User: What chemical problem does this site pose for a minibinder? The target is a UspA domain-containing protein from Actinomycetes.

Target sequence: MTVAVAHHDSPEGHAALRAGAELARRLGGDLAILHVLDDDLTGDVEAARLDAGGRVARAIEGLGEEIRHSVHVVAAGGDVAQALIDLSTESDAEMLVIGSRRRSPVGKLLMGSVVQRVVLDSPVPVLVVKP

Starting binder: MKLYYDKNFTDEEIADGAALAEELFGEKPEIDDEGLTFSELISLADEDDSPNLLNSKKKIFKVSKD

Computed backbone of the complex, before any changes:
């Protein structure tokens, strides 16, 4: 049983990590932490992967509990939603957790195109959480 | 906890969404009296401070903890 989490170093990404860890623990399964690098990277991609891995490791330590997990960092090549779906499938995840921003004062949907596409296109259950 | 669904969903699809919500949150949801459109589901999620959207078998549900 694998729960995938779409993680970013942001309030919504941290909320997704916490929710995913709780679900994996409750379901007696593993956590697959998925991190997609920013498309606007102008530097060394390998250095960016290592830096992201370090930030994910610190976020896991912040949970305060041990949980069996794996970390997957990739560059999206322009389609973050598809990269998240592909990674969750490659990890044999049975569900995907993704974070969404709090409501906008403008009243428009703030679920962003990436979150909306993941919710609509994912072949596995998707849980959307807010911080 | 309350579960909202698309007005075009079958009883079986609604039951599948309710079962998933119960598994994830540890309590059986109350099923809302009427279905919503996709746009209404998304708007409700945007208005809620703690929206939980679920996709089960490509069917979208809104779960409200309050």
């Amino acid at each position: 049983m694998t729960v995938a989490v779409a993680h970013h170093d942001s309030p919504e990404g941290h909320a997704a990590l916490r929710a995913g860890a709780e679900l994996a623990r409750r379901l007696g399964g593993d956590l697959a932490i998925l991190h997609v690098l920013d498309d606007d990277l102008t530097g060394d991609v390998e250095a960016a992967r290592l830096d992201a891995g370090g930030r994910v490791a610190r976020a896991i330590e912040g949970l305060g509990e041990e949980i069996r997990h794996s970390v997957h960092v990739v560059a999206a090549g322009g389609d973050v939603a598809q990269a998240l779906i592909d990674l969750s499938t490659e990890s044999d995840a049975e569900m995907l957790v993704i974070g969404s921003r709090r409501r906008s004062p403008v009243g428009k949907l703030l679920m962003g195109s990436v979150v909306q596409r993941v919710v609509l296109d994912s072949p596995v259950p998707v849980l959307v959480v807010k911080p | 906890m309350k579960l909202y669904y698309d007005k075009n969903f079958t009883d079986e699809e609604i039951a599948d969404g309710a079962a998933l919500a119960e598994e994830l949150f540890g309590e059986k949801p109350e099923i809302d009296d009427e279905g919503l459109t996709f746009s209404e589901l998304i708007s409700l999620a945007d208005e809620d401070d703690s929206p939980n959207l679920l996709n089960s078998k490509k069917k979208i549900f809104k779960v409200s903890k309050d």

Expert: The site mixes hydrophobic helix and strand residues with charged loops, so a binder must cover greasy surface while satisfying nearby polar groups. All structures and outcomes here are model predictions, and experiments might disagree. The starting binder, our current lead, has no reliable placement on the target.

User: What does F25E do in the binder's first helix?

Expert: It is predicted to diminish binding. An aromatic ring gives way to a charge, but neither design docks convincingly, so contacts cannot explain the decline.

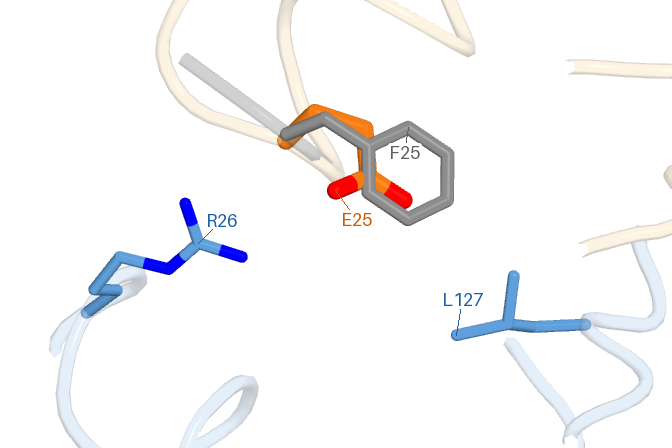
F25E near target R26 and L127, with the old side chain gray, the new orange and target residues blue. Throughout, dashed lines are the polar contacts of just the one model drawn; a bond that most other predictions lack is treated as absent in the text.

User: How about S43E and E47R in the second helix?

Expert: Predicted affinity increases, and this variant becomes the current lead. A credible pose emerges, although E43 has no consistent partner and R47 only grazes target K130. Removing an acid at 47 while adding one at 43 may help indirectly.

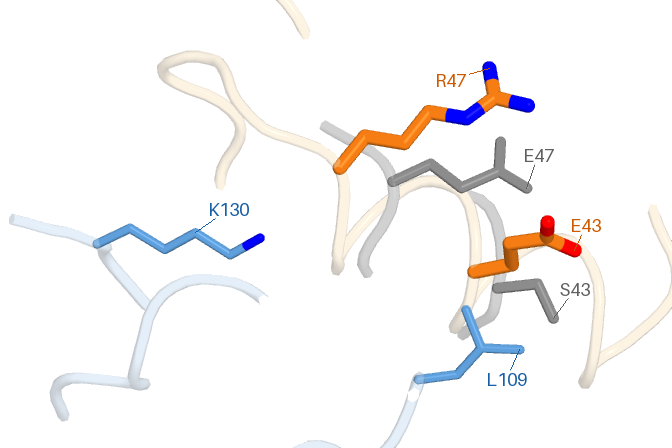
S43E and E47R with target L109 and K130.

User: What if L20K, F38L and D46E are added?

Expert: They are expected to hurt, and the pose becomes uncertain. In the lead, L20 rests on target P125, F38 brushes target Q116, and D46 lies against target R103 while its backbone hydrogen-bonds to target K130. Charged lysine may suit the proline surface poorly, though any of these mutations could be responsible.

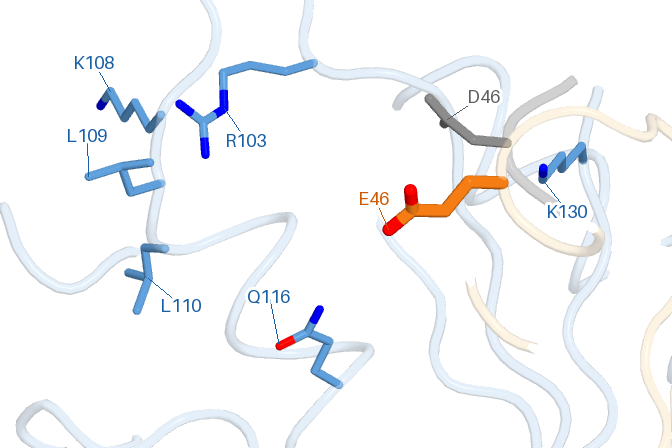
D46E with target R103, K108, L109, L110, Q116 and K130.

User: And L24Y with L53K?

Expert: This variant is predicted to bind far more weakly, with no dependable pose. The lead's L24 nestles against target L23 and M95. Its L53, in the second strand, covers target M111 and V128 and pairs with the V128 backbone. Extra bulk at 24 or charge at 53 plausibly disrupts these hydrophobic patches.

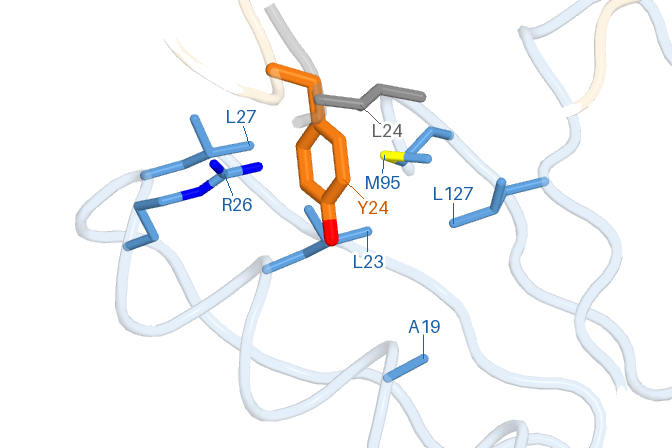
L24Y overlaid on the lead's pose, with target A19, L23, R26, L27, M95 and L127.

User: What about G26M, A45Q and L53M?

Expert: Predicted affinity decreases sharply, and docking is unresolved. Binder G26 is a loop residue skimming target R26, and A45 bonds through its backbone to target K130. Methionine keeps 53 hydrophobic, so the trouble may be its shape or the larger residues at 26 and 45.

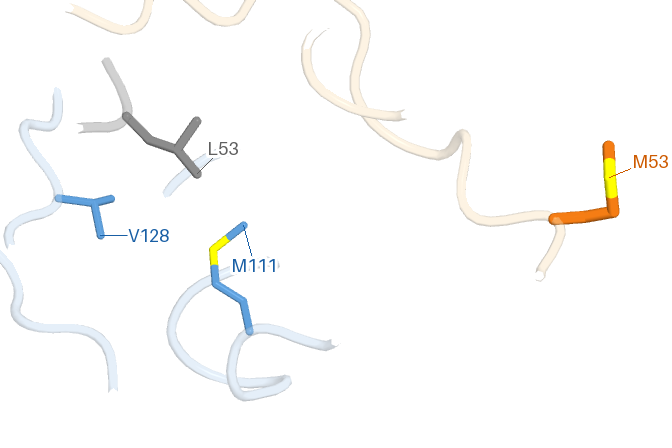
L53M overlaid on the lead's pose, with target M111 and V128.

User: How do E23P, A45S and K58G fare?

Expert: They are inferior by the score and leave the placement uncertain. The lead's E23 lightly touches target R26 and L27, and its loop residue K58 skims target L120 through S122. Proline could distort the first helix, while serine, though able to make A45's backbone bond, favors helices less.

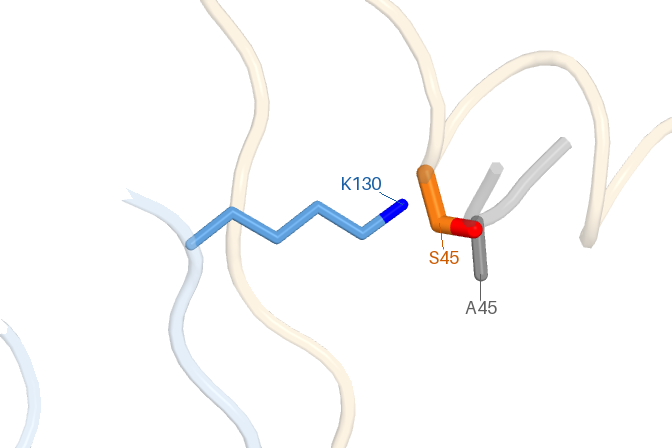
A45S with target K130.

User: What happens with D48K, N55I and I60Y?

Expert: The combination is predicted to diminish binding, and no clear pose survives. Loop residue D48 has no regular partner, but N55 hydrogen-bonds to the target's V119 backbone and pairs with its V126. I60, in the third strand, sits against target V119 and L120. Isoleucine cannot supply asparagine's side-chain bond, and tyrosine may crowd that patch.

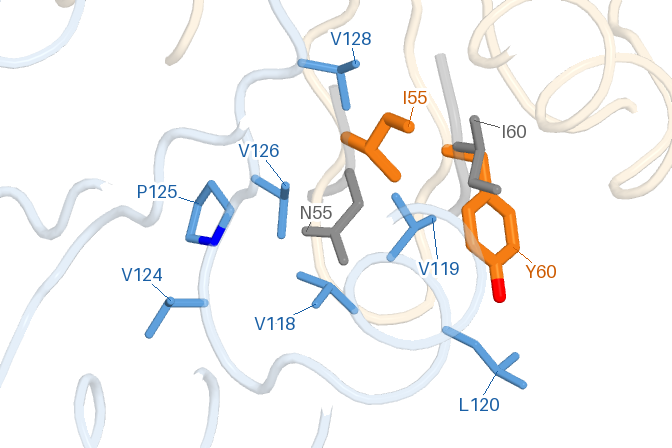
N55I and I60Y with target V118, V119, L120, V124, P125, V126 and V128.

User: And L20Y with E23K in the first helix?

Expert: This pair is predicted to boost binding and is carried forward. Y20 retains leucine's contact with target P125, perhaps benefiting because aromatic rings stack well on proline. K23 has no steady partner in this model.

The binder's strand seems to slip: L54 now pairs with target V126 and touches target V119, while L53 loses target M111 and V128. Binder D49 also reaches target R102, and L24 leaves target L23.

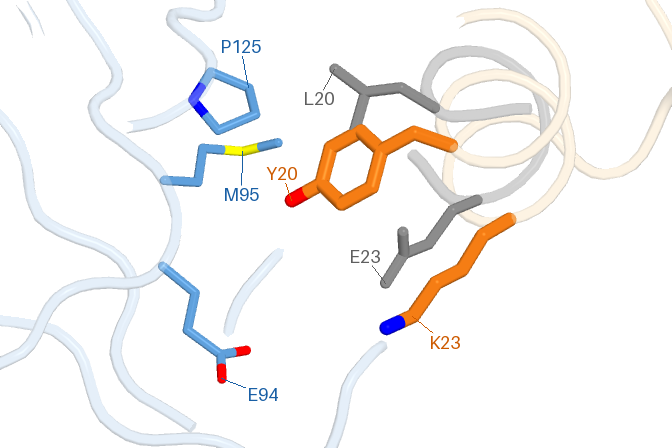
L20Y and E23K with target E94, M95 and P125.

User: What do F25V and D46W do?

Expert: They are expected to hurt considerably, and the pose becomes unreliable. In this lead, F25 brushes target R26 and L127, while D46 hydrogen-bonds to the backbone of target L110 and M111. Tryptophan cannot replace a carboxylate as an acceptor, which may contribute.

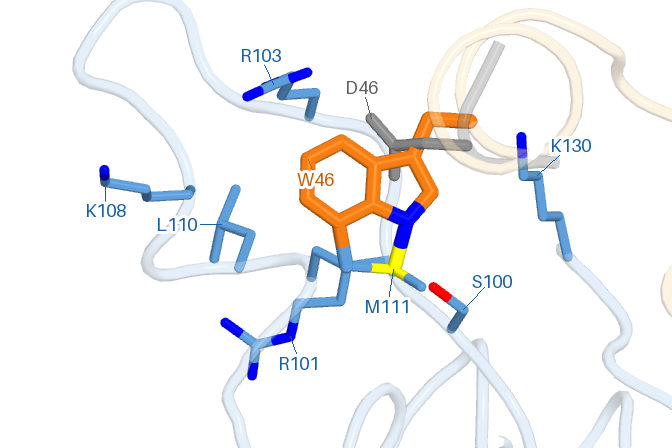
D46W with target S100, R101, R103, K108, L110, M111 and K130.

User: How about E43I, N55Q and S56F?

Expert: Predicted affinity increases greatly, giving a new lead with a shifted pose. N55 and S56 had only glancing contacts. Now Q55 hydrogen-bonds to the backbone of target V119 and S122 and pairs with target V126, while F56 lies on target P125. I43 grazes target L110, where E43 grazed L109.

Binder L53 regains target M111 and V128, and F25 meets target L127, although I42, D49 and P51 give up contacts. Glutamine's reach and the new ring plausibly secure the strand, but neither is tested alone.

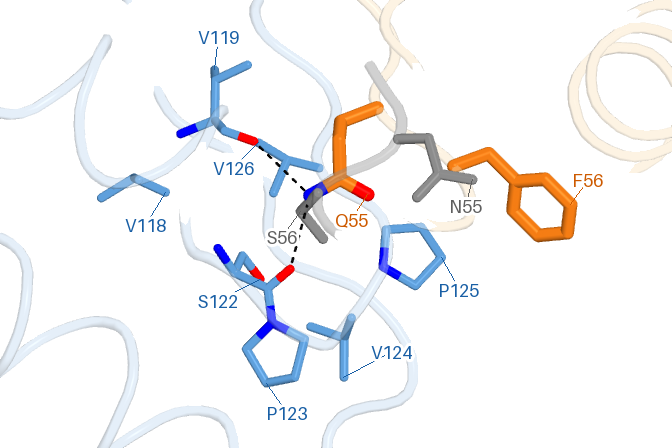
N55Q and S56F with target V118, V119, S122, P123, V124, P125 and V126.

User: What about L53F by itself?

Expert: It is predicted to bind more weakly. F53 keeps leucine's contacts with target M111 and V128, including the backbone pairing. Binder K58 gains bonds to the backbone of target L120 and S122, but D46 loses its bond to target K130. The larger ring may nudge the binder out of position.

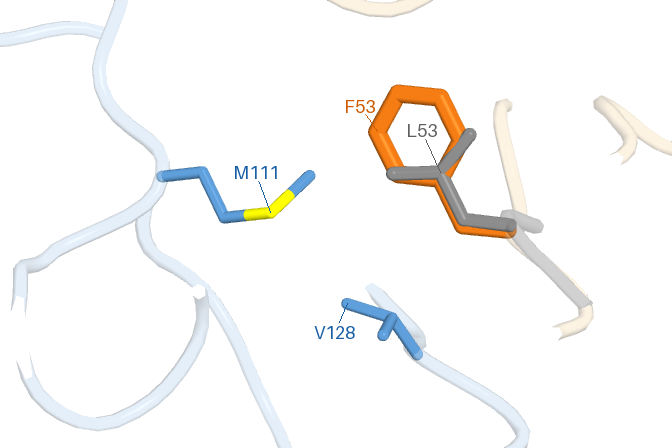
L53F with target M111 and V128.

User: And I43E, D49P and N52D?

Expert: That variant is far inferior by the score. Position 43 trades a light touch on target L110 for one on R103, and P49 loses aspartate's slight contact with target R102. D52 presses against target L127 and V129, whereas N52 grazed V128. Placing an acid against hydrophobic residues is probably costly, and proline may strain the loop.

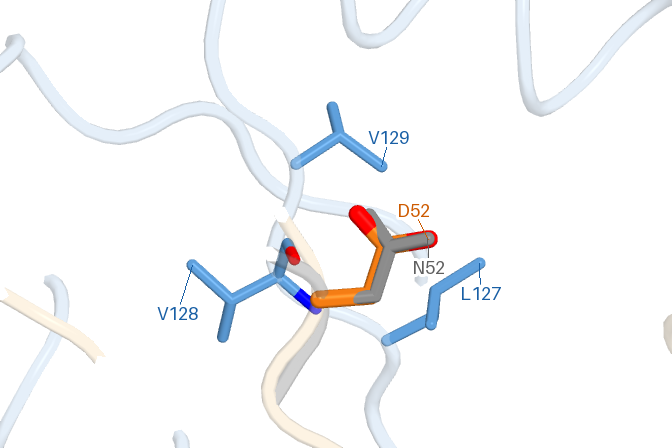
N52D with target L127, V128 and V129.

User: What does P51A do in the second strand?

Expert: It is predicted to boost binding, and the lead takes it on. A51 merely brushes target K130, where proline brushed V128. However, neighboring N52 gains a hydrogen bond to the target's V128 backbone, even as D46 loses a salt bridge with target R103. Removing proline's constraint may let the strand settle.

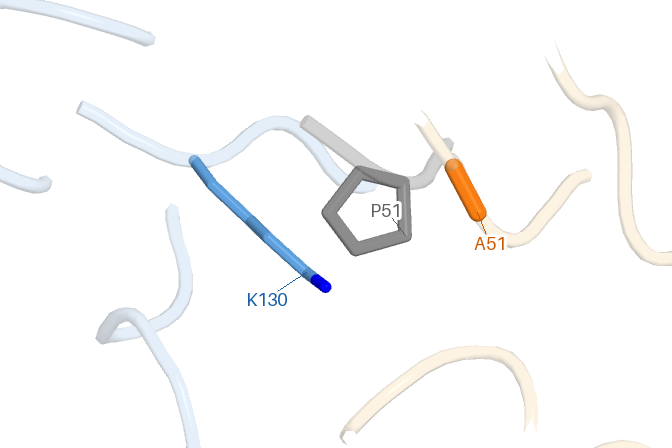
P51A with target K130.

User: How do I42E, R47F and Q55N compare?

Expert: Predicted affinity decreases steeply, with no trustworthy pose. The lead's I42 skims target L110 and M111, an unwelcoming place for charge, and R47 bonds to target R103 through its backbone. Asparagine reached target V119 in an earlier lead, but may be too short to bridge V119 and S122 as Q55 does.

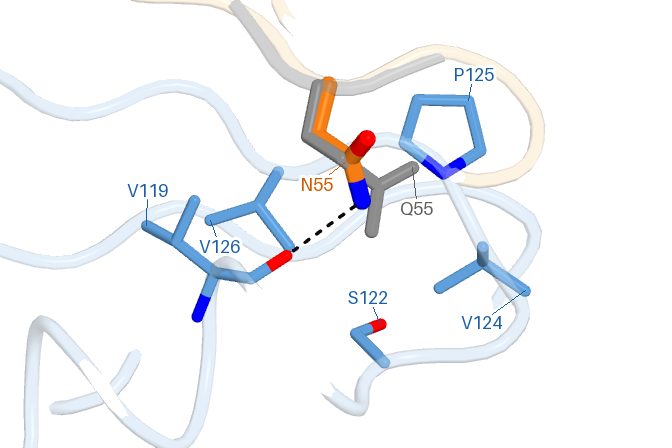
Q55N with target V119, S122, V124, P125 and V126.

User: What about R47Q with D49E?

Expert: Predicted affinity is essentially unchanged, so the lead stays. The longer E49 turns a glancing contact with target R102 into a salt bridge, and I43 settles against target L110. Q47 loses the backbone bond to target R103, so the gains and loss may cancel.

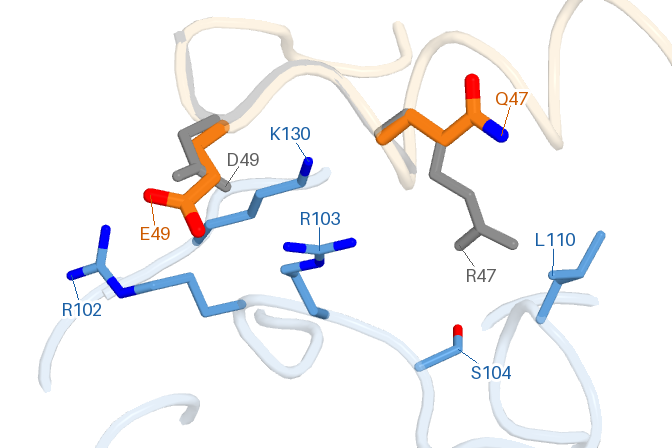
R47Q and D49E with target R102, R103, S104, L110 and K130.

User: And the loop mutations K7P and D48N?

Expert: They are expected to hurt substantially. Position 7 has no persistent target contact either way, and N48 preserves the backbone bond to target K130. Elsewhere, D46 leaves target R103 and N52 loses its bond to target V128. Lost charge attraction or a distorted loop could be responsible, but the contacts hardly explain so large a drop.

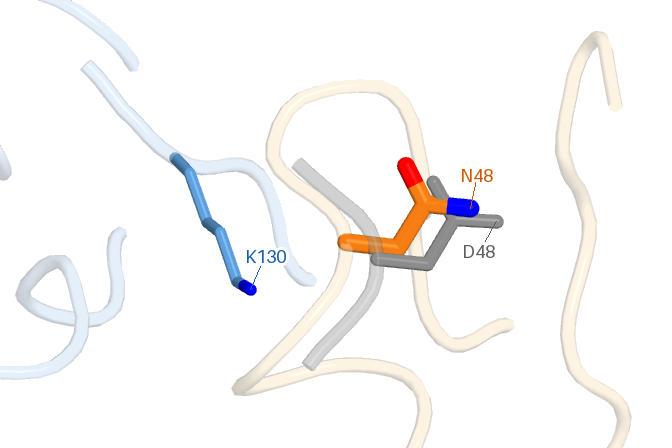
D48N with target K130.

User: What happens with A45K and D46W?

Expert: The variant is predicted to bind more weakly. K45 keeps its backbone bond to target K130 but brings like charges together. W46 spreads over target S100, L109, M111 and K130, giving up aspartate's hydrogen bonds to S104 and K130. Binder N52 touches target V129 but loses its V128 bond. The added surface apparently fails to repay these costs.

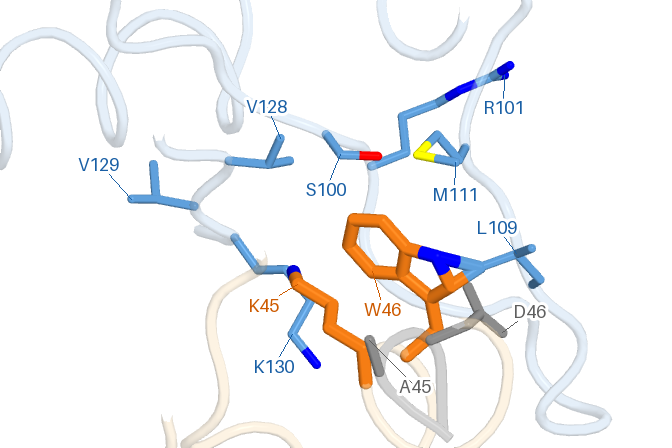
A45K and D46W with target S100, R101, L109, M111, V128, V129 and K130.

User: Which design comes out best overall?

Expert: The lead carrying L20Y, E23K, S43I, E47R, P51A, N55Q and S56F. It has a confidently modelled interface and is predicted to bind far more tightly than the start.

Final binder: MKLYYDKNFTDEEIADGAAYAEKLFGEKPEIDDEGLTFSELIILADRDDSANLLQFKKKIFKVSKD

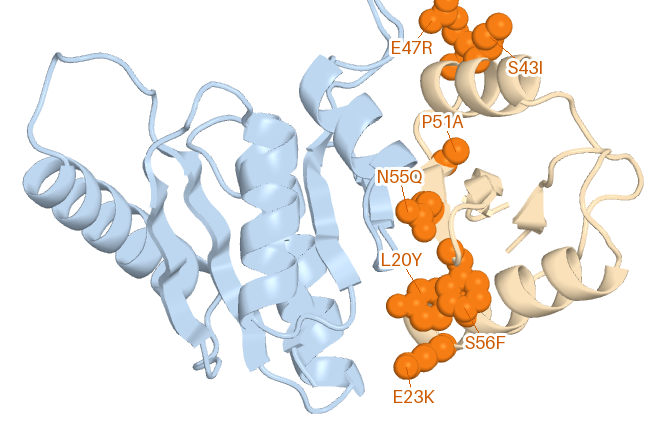
The final complex, target pale blue and binder pale orange, with changed side chains as orange spheres.

User: So what does this target want from a binder?

Expert: The predictions favor a strand that pairs with the target's backbone, through binder 53 at V128 and binder 55 at V126. Leucine suits 53, and side-chain amides at N52 and Q55 satisfy further target backbone groups. Alanine is preferred over proline at 51.

Around that strand, the favored design places aromatic Y20 and F56 on target P125. Hydrophobic L24 covers target L23 and M95, F25 covers L127, F38 covers L120, and I60 covers V119. At the polar margins, binder K23 forms a salt bridge with target E94, and K58 bonds to the target's D121 backbone. The backbone of binder residues 45 to 48 holds target R103 and K130, with small A45 and acidic D46 and D48 retained.

The models argue against charges on hydrophobic patches, lysine beside target K130, and bulky rings at 46 or 53. Only the preferences at 51 and for leucine over phenylalanine at 53 come from single mutations in a reliably docked design, so the rest are more tentative.